The target is a dTTP/UTP pyrophosphatase from Bacillota, possibly one domain of it: MDKLLLASKSPRRIEILQKYLDDLITEAPSVDETVFTKLKPEELVMAIALKKAVSVIQNGQYEDTIILAADTVVYSDRIIGKPKDRNEAFMILKNLSGKSHKVFTGFAIMHSNNKKNIIDFEETDVFFEDLSDEMIENYLNTNEYTDKAGAYGIQGYGEMLVKSISGSYPNVMGLPISKINKYLMTLYGFNLLN

The starting design is a 92-residue minibinder: MTREEEIAHAEYIIGLAAALMVEFILAEGISDEDTQEALRLVLDPNFNEEYRRMIDEIISGLSGEDKMFVGPYVDIIRDLLKLKARLEAAGQ

The site combines a target helix, bearing E43, M46, A47, L50 and V54, with a loop and strand running from K116 to F121. The binder meets it with helices 1 and 4. All structures here are computed, and each verdict on binding comes from evaluating those models rather than from measurement. Every design is compared with the parent sequence, the best so far, which changes only when a substitution improves on it.

What does Y to L at position 73, in binder helix 4, do?

Prediction: Predicted binding is improved, and L73 joins the parent sequence. Both side chains rest against target L50, but the binder shifts. Its Y12 and I13 reach target F121, and I13 also meets D120, while hydrogen bonds to target E43 and N117 and a contact with F36 disappear. The smaller leucine may let the helices settle more comfortably.

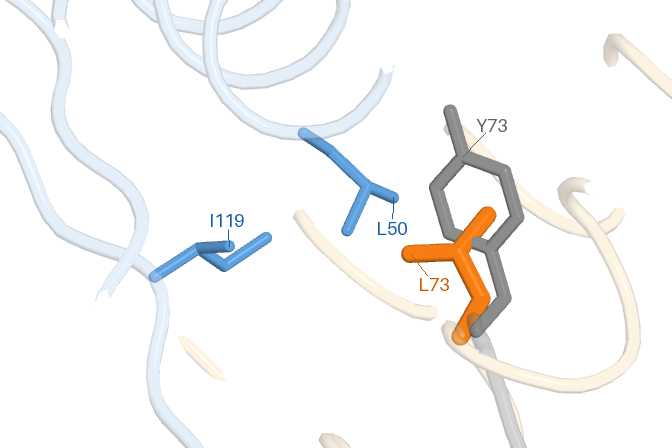
Y to L at position 73 near target L50 and I119, with the old binder laid onto the new pose, the old side chain gray, the new orange and target residues blue. Each close-up shows one of several predicted models, with close polar atoms joined by dashes; only those that persist from model to model count as bonds in the text.

What about F to Q at position 69, a turn earlier?

Prediction: The calculation strongly disfavors it. Binder F69 lies against target K51 and V54, whereas the glutamine design has no reliable placement. A polar amide probably cannot replace the ring's broad nonpolar surface.

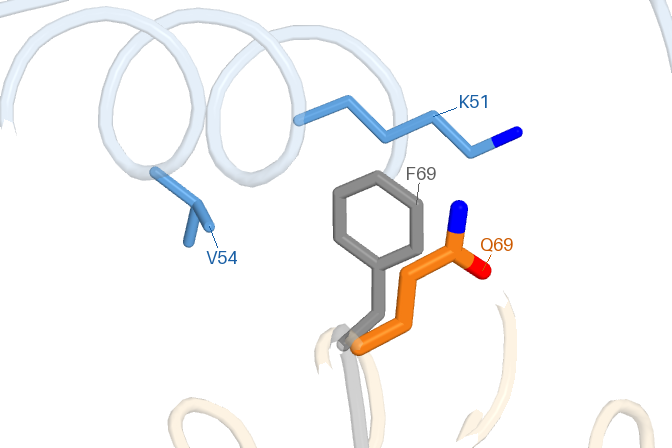
F to Q at position 69, laid onto the earlier pose, with target K51 and V54.

How does L to I at position 20, in helix 1, fare?

Prediction: It outperforms the parent sequence by a wide margin in silico and is carried forward. Isoleucine keeps leucine's contacts with target E43 and A47 and trades L39 for M46. Binder I13 also reaches M46, F69 gains target F36 and A47, and both F69 and P72 leave target V54. Branching closer to the backbone may fit the target helix more snugly.

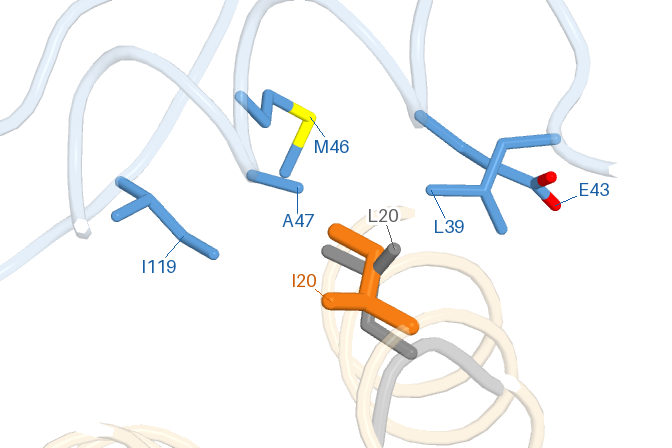
L to I at position 20, with target L39, E43, M46 and A47.

Does Y to K at position 12, in helix 1, matter?

Prediction: Predicted binding is essentially unchanged, so Y12 stays. Lysine touches target F121 as tyrosine does, perhaps using the hydrocarbon part of its side chain in place of the ring.

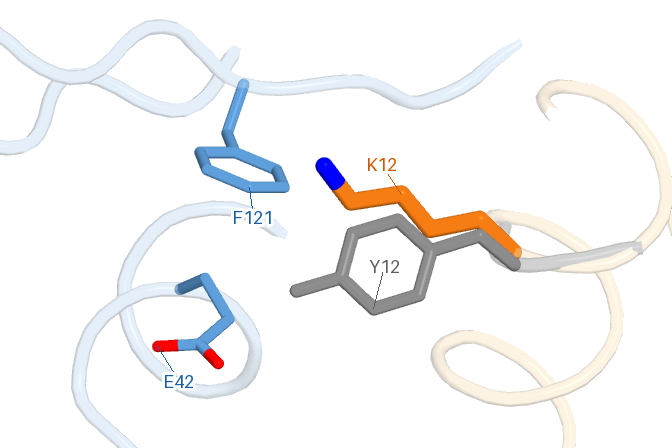
Y to K at position 12, with target E42 and F121.

What follows from E to I at position 6, early in helix 1?

Prediction: The substitution is predicted to be harmless, though no help. Neither residue makes a steady contact with the target, which probably explains why charge matters little here.

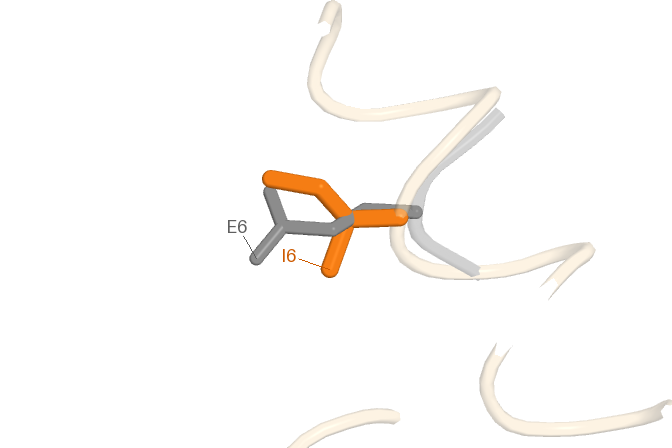
E to I at position 6, with no target residue close enough to draw.

What happens with L to M at position 16, in helix 1?

Prediction: The design performs about as well as the parent sequence in silico. Flexible, nonpolar methionine preserves leucine's contacts with target E42, E43, M46 and F121. Binder E23 gains hydrogen bonds to the backbone of target T37 and K38, while binder I13 loses target M46, with no net benefit.

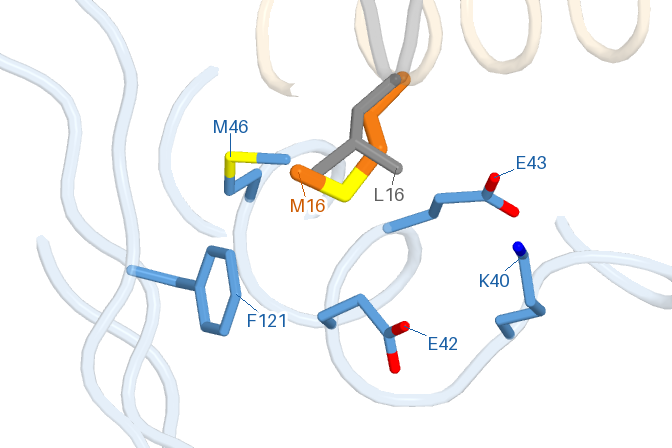
L to M at position 16, with target E42, E43, M46 and F121.

And Y to Q at position 12?

Prediction: The calculation has no clear preference. Glutamine, like tyrosine and lysine, sits against target F121, suggesting that this contact needs no aromatic ring from the binder.

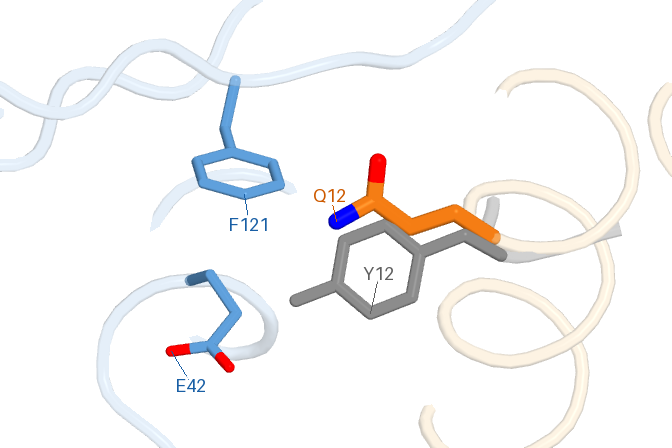
Y to Q at position 12, with target E42 and F121.

What does I to S at position 20 do?

Prediction: Predicted binding is greatly reduced. Binder I20 nestles among target E43, M46 and A47, but with serine the binder's position becomes uncertain. A small, polar side chain probably leaves this patch unfilled.

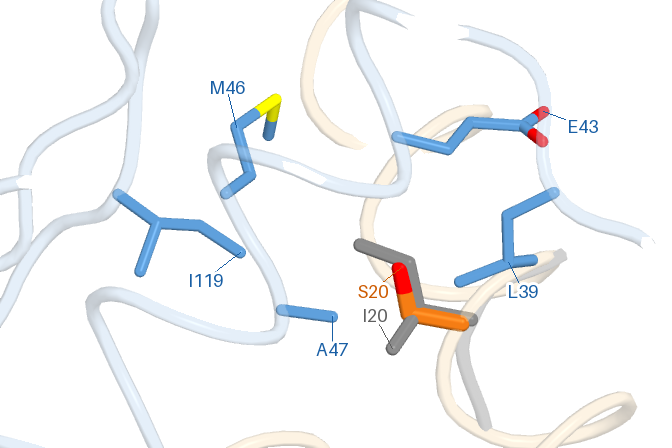
I to S at position 20, laid onto the earlier pose, with target E43, M46 and A47.

How does I to M at position 76, in helix 4, fare?

Prediction: It underperforms in silico. Both residues touch target N117, I118 and I119, so the local contacts do not explain the drop. Binder I13 loses target M46, but that also happens in a harmless substitution. Isoleucine's stiffer, branched shape may suit the strand better.

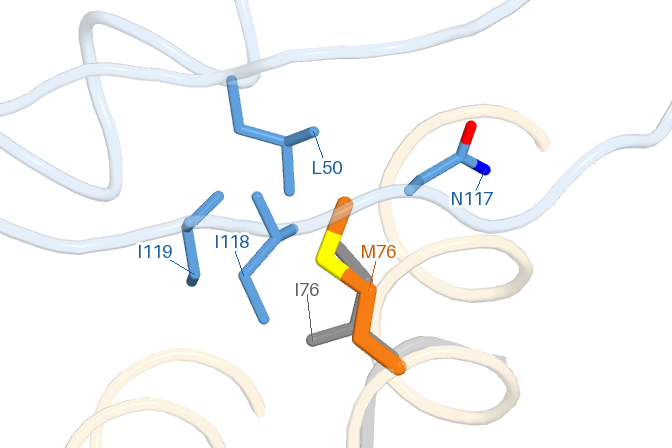
I to M at position 76, with target L50, N117, I118 and I119.

What about H to F at position 9, in helix 1?

Prediction: This is predicted to be very harmful. Binder H9 forms a hydrogen bond with target D120, whereas phenylalanine only grazes D120 and Y183. Binder I13 loses its contact with D120 too. The likely problem is a ring with no polar group to offer the carboxylate, and a new salt bridge from binder D66 to target K51 does not compensate.

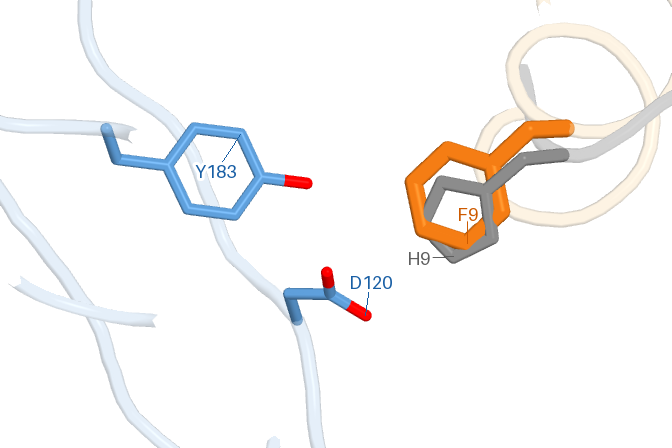
H to F at position 9, with target D120 and Y183.

What comes of F to A at position 69?

Prediction: Predicted binding falls sharply. In the parent sequence, F69 spans target F36, A47, L50 and K51, while alanine merely brushes V54 and Q58. Together with the glutamine result, this suggests a need for both bulk and nonpolar character.

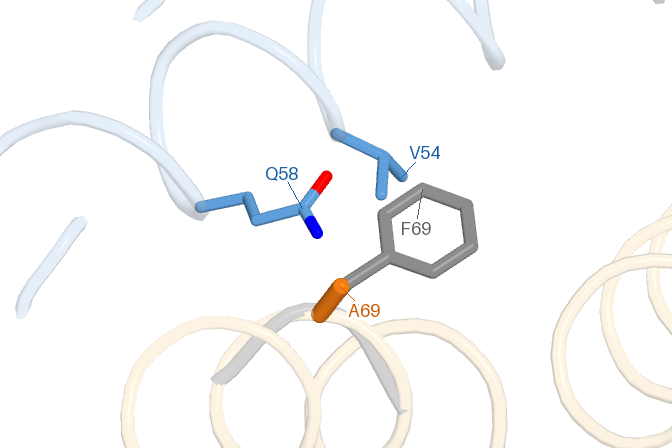
F to A at position 69, with the old binder laid onto the new pose beside target V54 and Q58.

Does E to L at position 23, in helix 1, matter?

Prediction: It is heavily disfavored by the calculation. Binder E23 lies along target loop residues K38 and L39, but leucine scarcely reaches L39, and binder F69 loses target F36. Glutamate's length and negative charge may suit a loop carrying a lysine, although no salt bridge is seen.

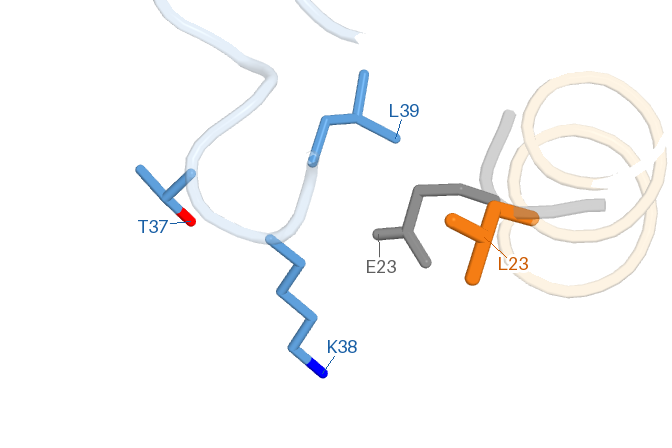
E to L at position 23, with target T37, K38 and L39.

What happens with L to I at position 80, in helix 4?

Prediction: Predicted binding stays about level, so L80 remains. Either isomer supplies a nonpolar contact with target I118. Elsewhere, binder F24 gains target A47 while binder F69 loses F36 and A47, among rearrangements that have little net effect.

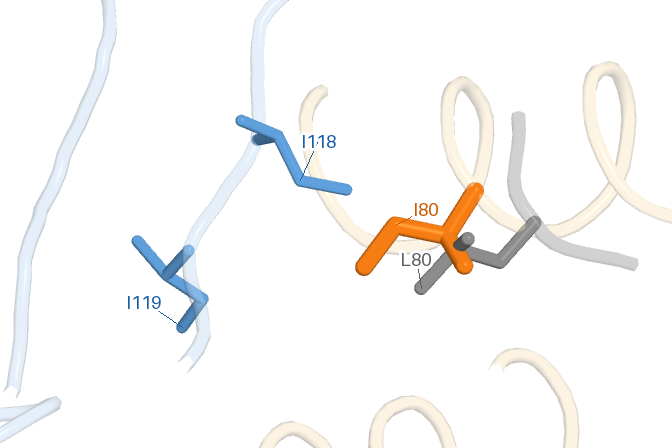
L to I at position 80, with target I118 and I119.

How does L to F at position 16 fare?

Prediction: It underperforms badly in silico. The ring keeps target E43 and M46 but exchanges E42 and F121 for I119, and binder I20 loses E43 and M46. New contacts from binder H9 and Y12 do not make up for this. Since methionine is tolerated, the rigid ring is probably too bulky and displaces its neighbor.

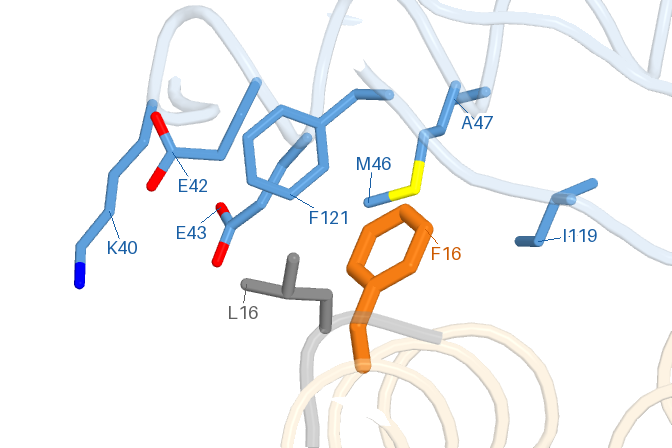
L to F at position 16, with target E42, E43, M46, I119 and F121.

And I to H at position 20?

Prediction: The substitution is predicted to be highly damaging. Isoleucine's fit against target E43, M46 and A47 gives way to a complex that cannot be modelled reliably. Histidine is much larger than serine yet also fares poorly, suggesting that this patch needs aliphatic character as well as volume.

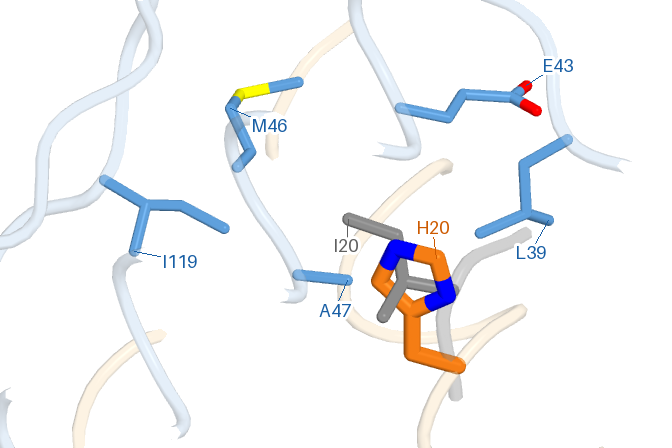
I to H at position 20, laid onto the earlier pose, with target E43, M46 and A47.

What does L to E at position 80 do?

Prediction: Predicted binding is reduced. Leucine leans on target I118, whereas glutamate hardly meets it, and binder I13 loses target M46. A carboxylate is probably a poorer partner for this nonpolar side chain than leucine or isoleucine.

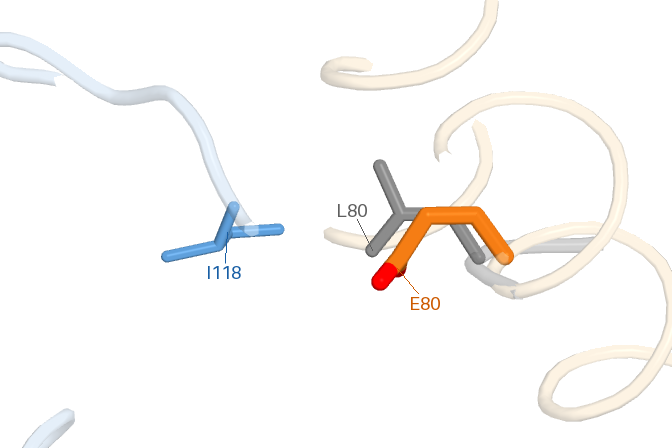
L to E at position 80, with target I118.

The best design carries Y to L at position 73 and L to I at position 20. It far outperforms the start in silico, and its interface is predicted with confidence.

Its sequence is: MTREEEIAHAEYIIGLAAAIMVEFILAEGISDEDTQEALRLVLDPNFNEEYRRMIDEIISGLSGEDKMFVGPLVDIIRDLLKLKARLEAAGQ

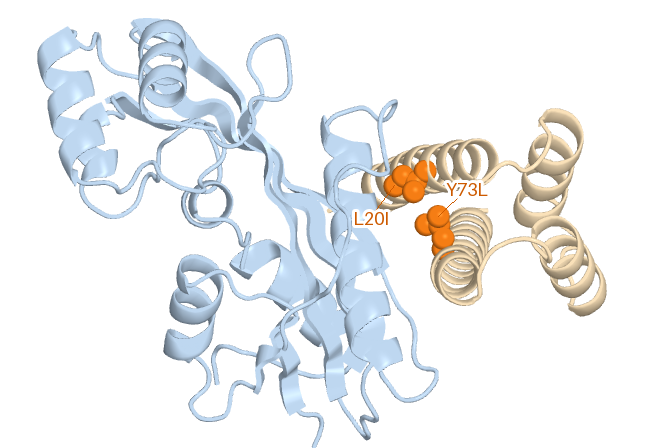
The whole final complex, with the target pale blue, the binder pale orange and side chains that differ from the start as orange spheres.

What does this target want from a binder?

The predictions favor well-fitted nonpolar side chains against the target helix. On binder helix 1, that means isoleucine at 20 against target M46 and A47, and leucine or methionine at 16. On helix 4, it means phenylalanine at 69 and leucine rather than tyrosine at 73, both beside target L50. Along the target strand, isoleucine is preferred to methionine at binder position 76, and either leucine or isoleucine serves at 80.

Around this core, the predictions favor binder H9 as a hydrogen-bond partner for target D120, and binder E23 beside the target's K38 loop. Binder positions 6 and 12 tolerate the substitutions tried. The calculations argue against small or polar residues at 20 and 69, an aromatic ring at 16, a negative charge at 80, and nonpolar replacements at 9 and 23.